# Mutations in an antibody Fv against a bacterial plasmid stabilization protein

The target is a bacterial plasmid stabilization protein: MKIIWSPTARSKTRQILEYISKDNTDAALALLDQFEEKVEELRQNPLVGRVLPETNNQSIREIVVRKNYGVIYEVFQNSIEILTVRHFRQDFSISKL

The starting Fv, with heavy (H:) and light (L:) chains each numbered sequentially: VH: EVQLVQSGAEVKKPGASVKVSCKASGYNFKKYFIHWVRQAPGQGLEWIGGILPGWGVTFYRRKFQGRVTMTADTSTSTVYMELSSLRSEDTAVYYCARFGYFLSNFAYWGQGTLVTVSS VL: DVQVTQSPSSLSASVGDRVTITCRSSESINGDSGKNYLSWYLHKPGKAPQLLIYEVSNRASGVPDRFSGSGSGTDFTLTISSLQPEDFATYYCQQQRGNTSTFGQGTKVEIK

Modelled complex:
């Protein structure tokens, strides 16, 4: 099972890490470890994420990282594509990225 | 053992660019920021900025914004610092450095790279 | 931006002397639940800087007992209890806040 990070997911993740590291680089690295760990778990459990009903597509799912972040991905036959990453509260600069 | 090995000395003219490399070994390259610090002759240590390899997270001291670019090549475990629009004041020994396990302190240093900017 | 100021800029001392170097930060950390990331370095010409003390008072691996650090708030001190011939060097303090490092201007310790 191959994991592919889309350009959008890479950009969103980088923006989150940059924002957090302005105040605490250790917190940014810890969050990155959590993202990588949760995404790696998808190799063995691709359907663990909740279906996003607004997509009308049972292959597009979301897992939660540290309660505040959603990783949205799509399941294919031999791969998982990380489509984007979001912050659930939208109270930091996501809307102005 | 953690090692940081830098490229050799460079001589440049004003207005040129220089690209200094820092090859890392002995640890997980993607898990630590690499920072750059310089010392001009007769001056103290001056922090330039840092990079997290793999994800390309960078931050630069405001004085260097627009003139410095840091990149990394994860296949060779090497970071690069490029400084453009060189002036005589940029003559310095440039060091790469990494935080120790207790973080926020520079426990590991490269050997330094002398960059000389002269007419 | 945090500013870090060392004093003195230089000093002359003899082997066996007790040497004290001070470092003053523009921001107070008293009452902050976070750690104070203030470190001390030794630097000799032609060599890379060497970490001596991290988080105010912790000696780095291999650093002799004669080096000690103390302080809180905005005021920090490096003490060398009995100066040795290899200790004649320039000393820097450094504070880390977020992603930004700030070095003091240095203190040169010279043989009398």
């Amino acid at each position: 099972m191959k994991i592919i990070w889309s350009p959008t997911a890479r950009s969103k993740t980088r923006q989150i890490l940059e924002y957090i590291s302005k105040d605490n680089t250790d917190a940014a690295l810890a969050l990155l470890d959590q993202f990588e760990e949760k995404v790696e778990e998808l190799r063995q459990n691709p359907l663990v994420g909740r279906v996003l009903p607004e997509t009308n597509n049972q292959s597009i799912r979301e897992i939660v990282v540290r309660k505040n972040y959603g990783v949205i991905y799509e399941v294919f036959q031999n791969s998982i594509e990380i489509l984007t990453v979001r912050h659930f509260r939208q109270d930091f600069s996501i809307s102005k990225l | 053992e953690v090692q940081l090995v830098q490229s050799g000395a460079e001589v440049k003219k004003p207005g040129a660019s220089v690209k200094v490399s820092c090859k890392a070994s002995g640890y997980n390259f993607k898990k630590y920021f690499i920072h750059w610090v310089r010392q001009a002759p007769g001056q103290g240590l001056e922090w330039i900025g840092g990079i997290l390899p793999g994800w390309g997270v960078t931050f630069y001291r405001r004085k260097f914004q627009g003139r410095v670019t840091m990149t990394a090549d994860t296949s060779t475990s090497t970071v690069y610092m490029e400084l453009s629009s060189l002036r005589s004041e940029d003559t310095a020994v440039y060091y790469c450095a990494r935080f120790g396990y207790f973080l926020s302190n520079f426990a590991y240093w490269g050997q330094g790279t002398l960059v000389t900017v002269s007419s | 931006d945090v500013q870090v100021t060392q004093s003195p800029s230089s000093l002359s001392a003899s082997v066996g002397d007790r040497v004290t170097i001070t470092c003053r930060s523009s921001e107070s950390i008293n009452g902050d639940s976070g750690k104070n990331y203030l470190s001390w370095y030794l630097h000799k010409p032609g060599k890379a800087p060497q970490l001596l003390i991290y988080e105010v008072s912790n000696r780095a691996s291999g650093v002799p007992d004669r080096f000690s650090g103390s302080g809180s708030g905005t005021d920090f001190t490096l003490t060398i209890s009995s100066l040795q011939p290899e200790d004649f060097a320039t000393y820097y303090c450094q504070q880390q806040r977020g992603n930004t490092s700030t070095f003091g201007q240095g203190t040169k310790v010279e043989i009398k």

All structures and binding effects described here are computed rather than measured, so experiments could give different answers.

## Round 1: L:G98->S

The mutation L:G98->S in CDR-L3 is predicted to weaken binding greatly, and the starting design remains the running best. The glycine lightly brushes target residues S21 to T25 (target residues carry no prefix), where one helix turns into the next. The serine variant cannot be placed reliably on the target. Plausibly, this close approach leaves little room for a side chain.

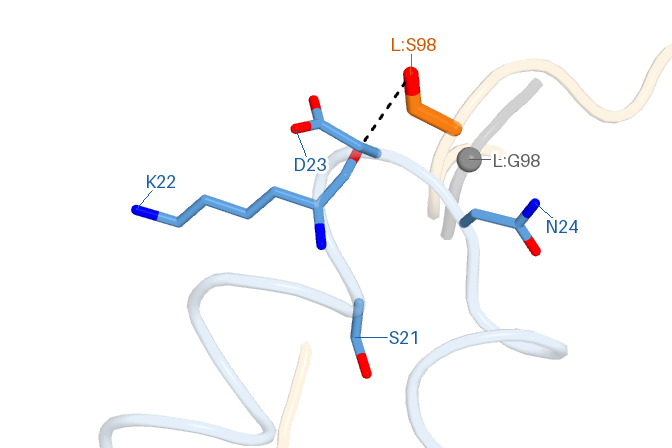
L:G98->S beside target S21, K22, D23 and N24, with the old side chain in gray, the new one in orange and target residues in blue. The close-ups each come from a single predicted structure, whose polar contacts are dashed; the discussion ignores those that don't recur across predictions.

## Round 2: H:W55->Y and L:S33->D

Together, H:W55->Y and L:S33->D are strongly disfavored by the calculation, and neither is kept. H:W55 in CDR-H2 rests against target W5, R10, T13 and L32, whereas L:S33 in CDR-L1 has no lasting contact. No dependable binding geometry emerges for the variant. Losing the broad indole surface is the likelier cause, although the two mutations are not separated.

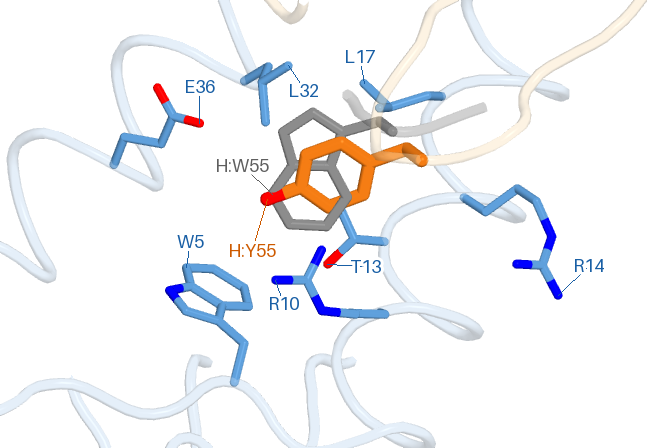
H:W55->Y among target W5, R10, T13, R14, L17, L32 and E36.

## Round 3: H:V57->E

With H:V57->E, predicted affinity is much lower, so valine stays. This CDR-H2 residue lies against R14, L17 and E18 on a target helix, while the glutamate variant has no trustworthy placement. A carboxylate could in principle pair with R14, but it would also sit near nonpolar L17 and acidic E18, which probably suit a compact hydrocarbon better.

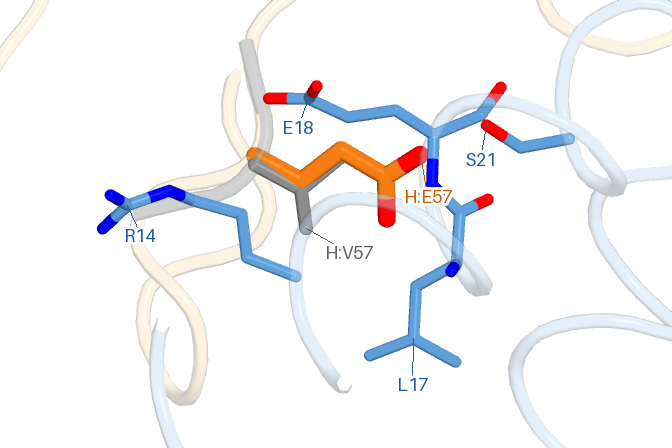
H:V57->E, laid onto the earlier design's pose, near target R14, L17, E18 and S21.

## Round 4: L:G98->S and L:N99->D

The variant carrying L:G98->S and L:N99->D is expected to be a far weaker binder and is dropped. In the running best, L:N99 leans on target S21, and their backbones share a hydrogen bond. How the variant would dock is uncertain. Since the serine alone is already very damaging in round 1, the result says little about the aspartate.

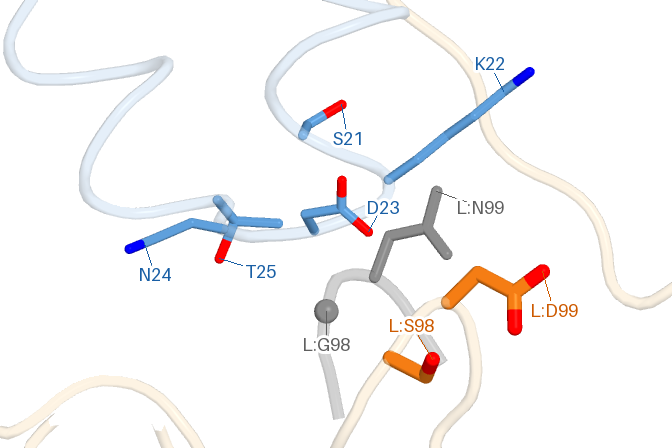
L:G98->S and L:N99->D, laid onto the earlier design's pose, beside target S21 to T25.

## Round 5: H:L52->M

The modelled interaction gets much weaker with H:L52->M, leaving the running best unchanged. The CDR-H2 leucine meets target L29 in a nonpolar contact, and the methionine variant yields no reliable complex. Both side chains are hydrophobic, so shape may be what matters: methionine is longer, unbranched and more flexible.

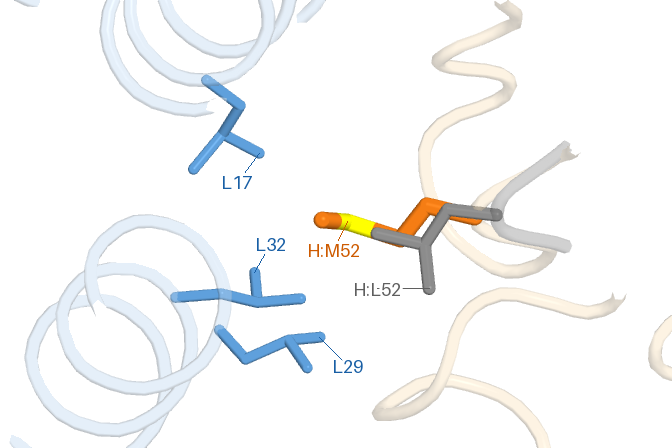
H:L52->M near target L17, L29 and L32.

## Round 6: H:G54->W

The mutation H:G54->W is predicted to strengthen binding, and the variant becomes the running best. The CDR-H2 glycine has no persistent contact, whereas tryptophan lies against W5 on a target strand and R10 on a helix, with a backbone hydrogen bond to R10. Elsewhere, L:G98 gains a backbone hydrogen bond to T25. An indole suits both aromatic and arginine neighbors, so the gain probably comes from covering more of this patch.

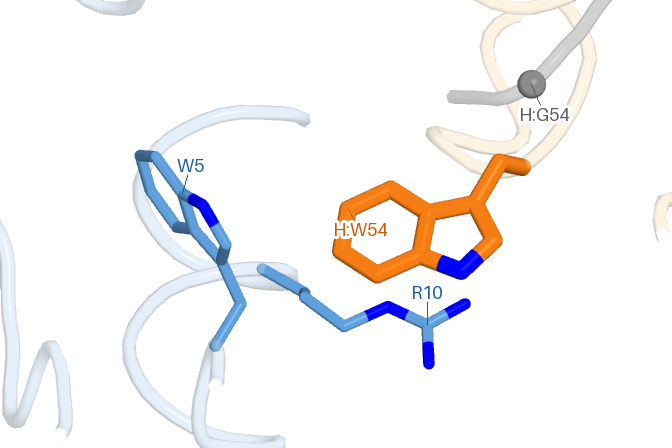
H:G54->W beside target W5 and R10.

## Round 7: H:L103->K

Predicted affinity is higher with H:L103->K, which joins H:W54 in the running best. The CDR-H3 leucine contacts target D26 and L29; lysine retains only D26. Meanwhile, H:W55 gains contact with E36, and the hydrogen bond from L:G98 to T25 disappears. A positive side chain plausibly suits the acidic D26 better than leucine does, although no salt bridge is modelled.

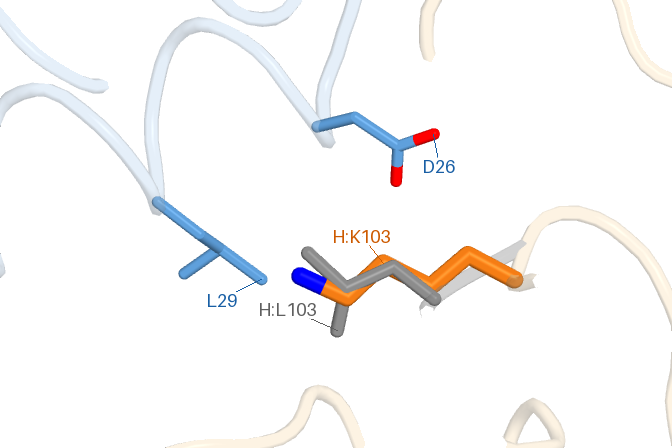
H:L103->K near target D26 and L29.

## Round 8: H:K30->T and H:Y101->D

The pair H:K30->T and H:Y101->D is favored by the calculation, and both mutations are carried forward. Neither position, in CDR-H1 and CDR-H3 respectively, holds a steady contact with the target before or after. The contacts therefore do not explain the gain, and it cannot be assigned to either mutation.

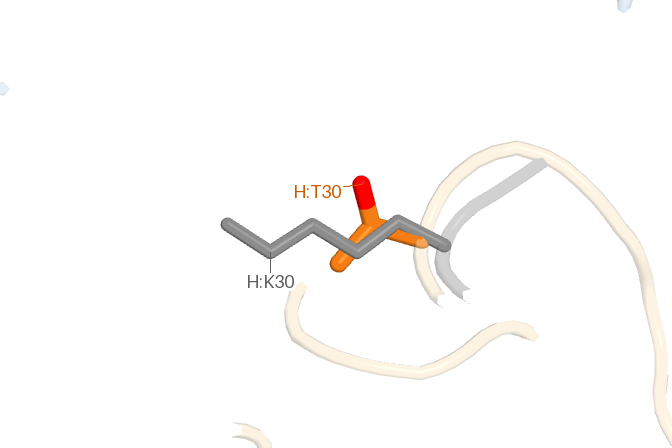
H:K30->T, with no target residue close enough to be drawn.

## Round 9: H:V57->I and L:N99->D

Combining H:V57->I with L:N99->D is predicted to weaken binding sharply, so the round 8 design remains the running best. Isoleucine keeps the valine's contacts with L17 and E18 but loses R14. Aspartate preserves the backbone hydrogen bond with S21 but no longer nestles against that residue. New contacts from H:F33 and L:G98 to T25 do not compensate. Either mutation could be responsible, through a poorer fit at H:57 or an added charge at L:99.

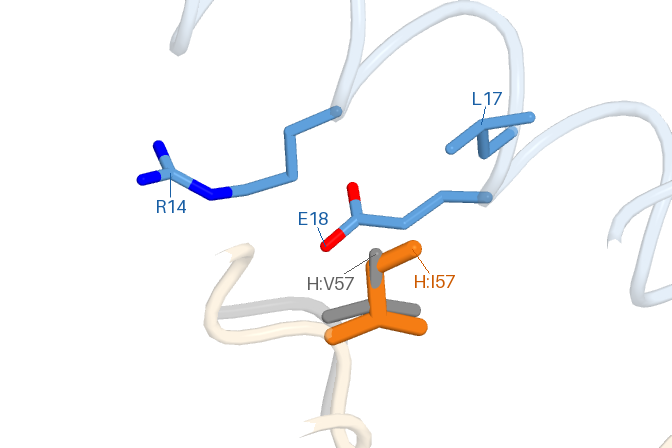
H:V57->I beside target R14, L17 and E18.

## Round 10: H:W54->D

With H:W54->D, the modelled interaction gets weaker, and tryptophan is retained. Aspartate keeps the backbone hydrogen bond to R10 and adds a salt bridge with it, but gives up the packing against W5 and R10. In addition, H:W55 loses E36, H:F59 shifts from S21 to T25, and H:F33 reaches T25. Broad aromatic coverage appears to be worth more here than a charge pair.

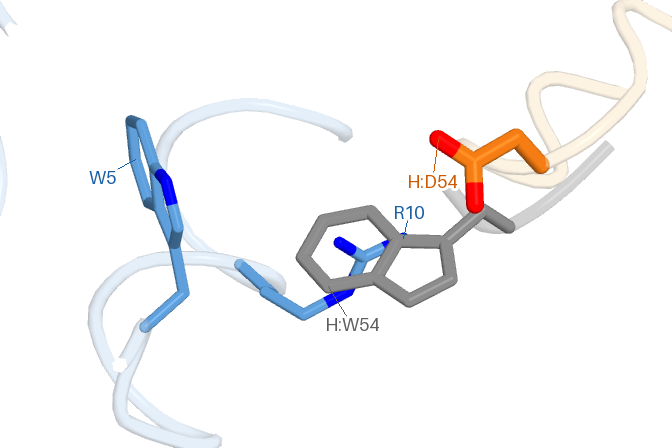
H:W54->D beside target W5 and R10.

## Round 11: H:W55->R

The H:W55->R variant is expected to be a much weaker binder and is set aside. In the running best, this tryptophan bridges W5, T13, L32 and E36 and makes a backbone hydrogen bond to R14. With arginine, no convincing arrangement is found. The site probably needs a large, mostly nonpolar ring system, consistent with round 2, and nearby R10 and R14 may also repel a positive charge.

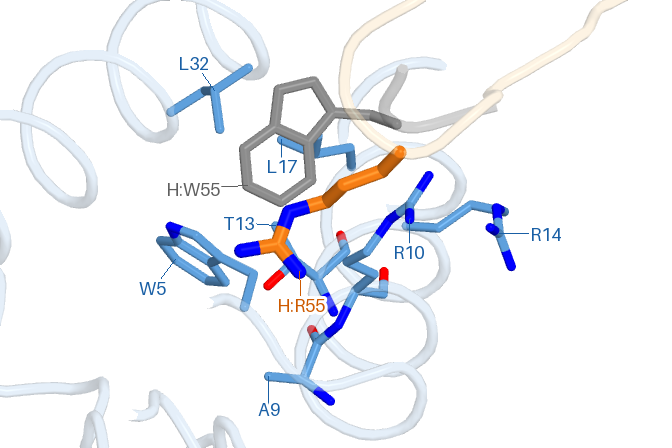
H:W55->R, laid onto the earlier design's pose, among target W5, A9, R10, T13, R14, L17 and L32.

## Round 12: H:G56->W

The mutation H:G56->W is heavily disfavored by the calculation and is not kept. The CDR-H2 glycine only grazes R14, and tryptophan, for all its size, merely skims R14 and E18. H:F33 gains T25 and H:W55 gains L17, so lost contacts are not the explanation. The loop may instead depend on a backbone conformation that glycine adopts most easily.

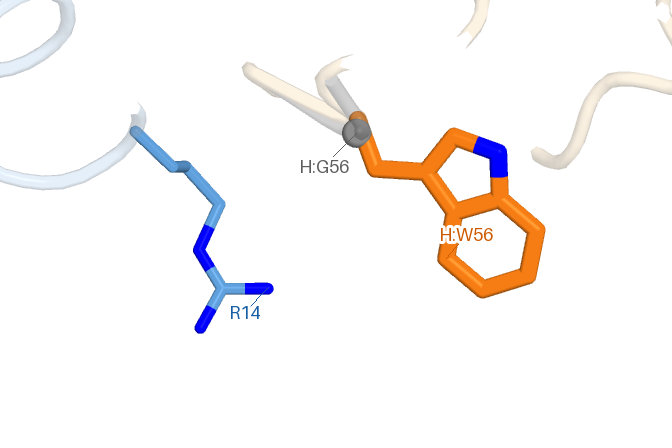
H:G56->W near target R14.

## Round 13: H:F99->W and L:G98->A

Predicted affinity is lower with H:F99->W and L:G98->A, and the running best stands. In CDR-H3, tryptophan turns a glancing contact with T25 into packing against T25 and L29. The alanine settles against D23 and makes a backbone hydrogen bond to T25, while H:K103 reaches L29. These added contacts do not account for the decline; crowding from either larger side chain is one possibility.

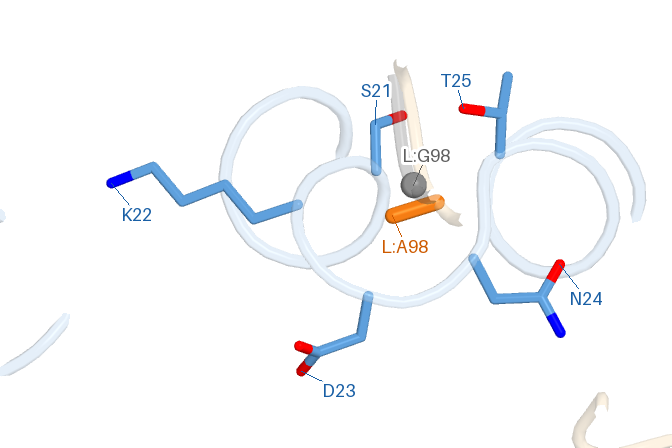
L:G98->A beside target S21 to T25.

## Round 14: H:G56->S and L:G98->D

When H:G56->S is paired with L:G98->D, the modelled interaction gets far weaker, so both glycines stay. Serine makes only faint contact with R14 and E18. Aspartate brushes just K22 and D23, and its neighbor L:N99 gains contact with K22 but loses the backbone hydrogen bond with S21. H:W55 also loses E36. The pattern suggests a displaced CDR-L3, perhaps through repulsion from D23, though the serine may contribute too.

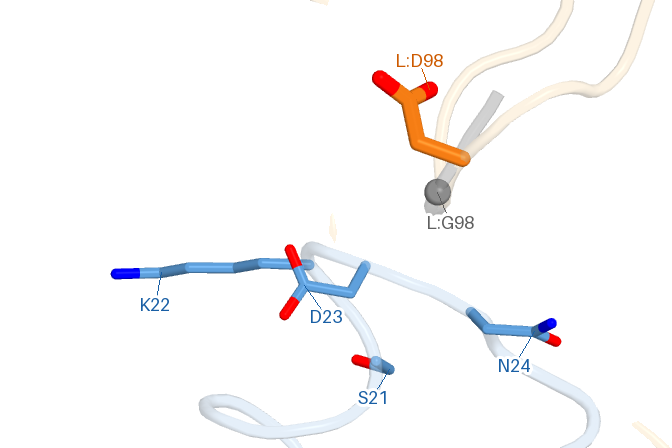
L:G98->D beside target S21, K22, D23 and N24.

## Round 15: H:F59->G

The mutation H:F59->G is predicted to weaken binding severely and is discarded. The CDR-H2 phenylalanine covers E18 and S21 near the end of a target helix, whereas glycine makes no stable contact. H:F33 and L:G98 pick up T25, but this apparently cannot replace the surface that the ring buries.

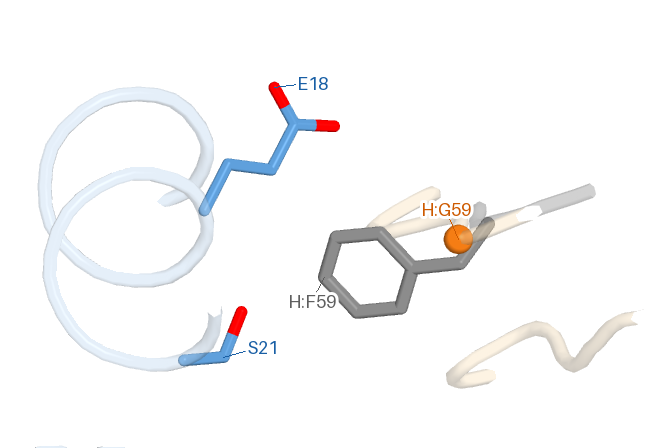
H:F59->G near target E18 and S21.

## Round 16: H:F33->I

With H:F33->I, the design is expected to be a far weaker binder, and the running best is unchanged. Both side chains reach target L29 from CDR-H1, and L:G98 gains its hydrogen bond to T25, so the contacts leave the loss unexplained. A flat ring may fill this space or support the neighboring loops better than a branched side chain.

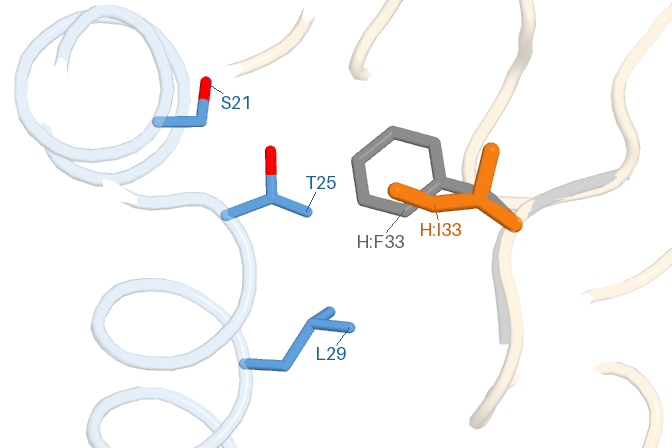
H:F33->I near target S21, T25 and L29.

## Round 17: H:G56->R

The mutation H:G56->R is disfavored by the calculation, and glycine is retained. Where glycine skims R14, arginine touches R14 and E18 only lightly, forming no salt bridge; H:F33 and L:G98 again gain T25. The penalty is smaller than for tryptophan, but fits the same inference that a side chain here disturbs the loop and gains little from the target.

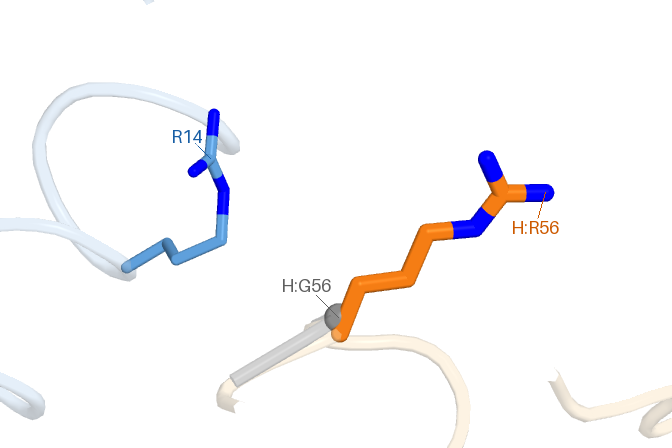
H:G56->R near target R14.

## The best design and what the target wants

The overall best is the round 8 design, which carries H:K30->T, H:G54->W, H:Y101->D and H:L103->K. Its predicted affinity is much higher than that of the start, and its interface is modelled with confidence.

Its sequence is: VH: EVQLVQSGAEVKKPGASVKVSCKASGYNFTKYFIHWVRQAPGQGLEWIGGILPWWGVTFYRRKFQGRVTMTADTSTSTVYMELSSLRSEDTAVYYCARFGDFKSNFAYWGQGTLVTVSS VL: DVQVTQSPSSLSASVGDRVTITCRSSESINGDSGKNYLSWYLHKPGKAPQLLIYEVSNRASGVPDRFSGSGSGTDFTLTISSLQPEDFATYYCQQQRGNTSTFGQGTKVEIK

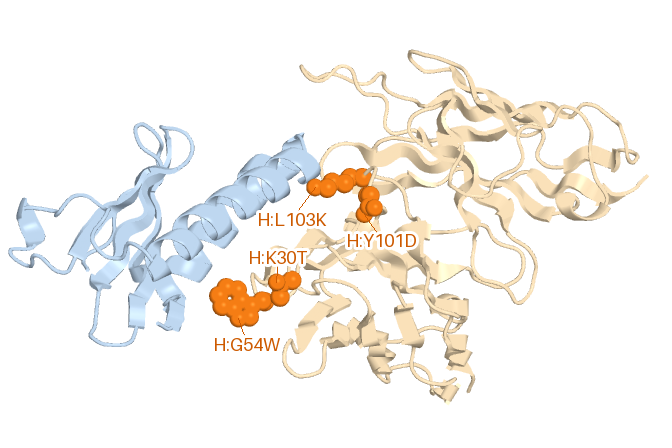
The whole final complex, with the target in pale blue, the binder in pale orange and the side chains that differ from the start as orange spheres.

The predictions favor an interface carried mainly by aromatic and aliphatic side chains in CDR-H2. Tryptophan at H:54 covers target W5 and R10, and tryptophan at H:55 spans W5, T13, L32 and E36. Along the helix, a compact valine at H:57 suits R14, L17 and E18, and phenylalanine at H:59 suits E18 and S21. Target L29 is best met by H:L52 and H:F33, where even the hydrophobic replacements tried fare far worse.

Beside the target's acidic residues, the predictions favor lysine: H:K103 lies against D26, and H:K31, which is never varied, forms modelled salt bridges with D33 and E36. In the light chain, L:N99 holds S21 through packing and a backbone hydrogen bond. H:T30 and H:D101 are favored as a pair, without an evident role in contact.

The calculations argue against charged replacements at H:54, H:55 and H:57, and for keeping glycine at H:56 and L:98. They also caution against judging a design by added contacts alone, since extra contact with T25 recurs in many variants with lower predicted affinity.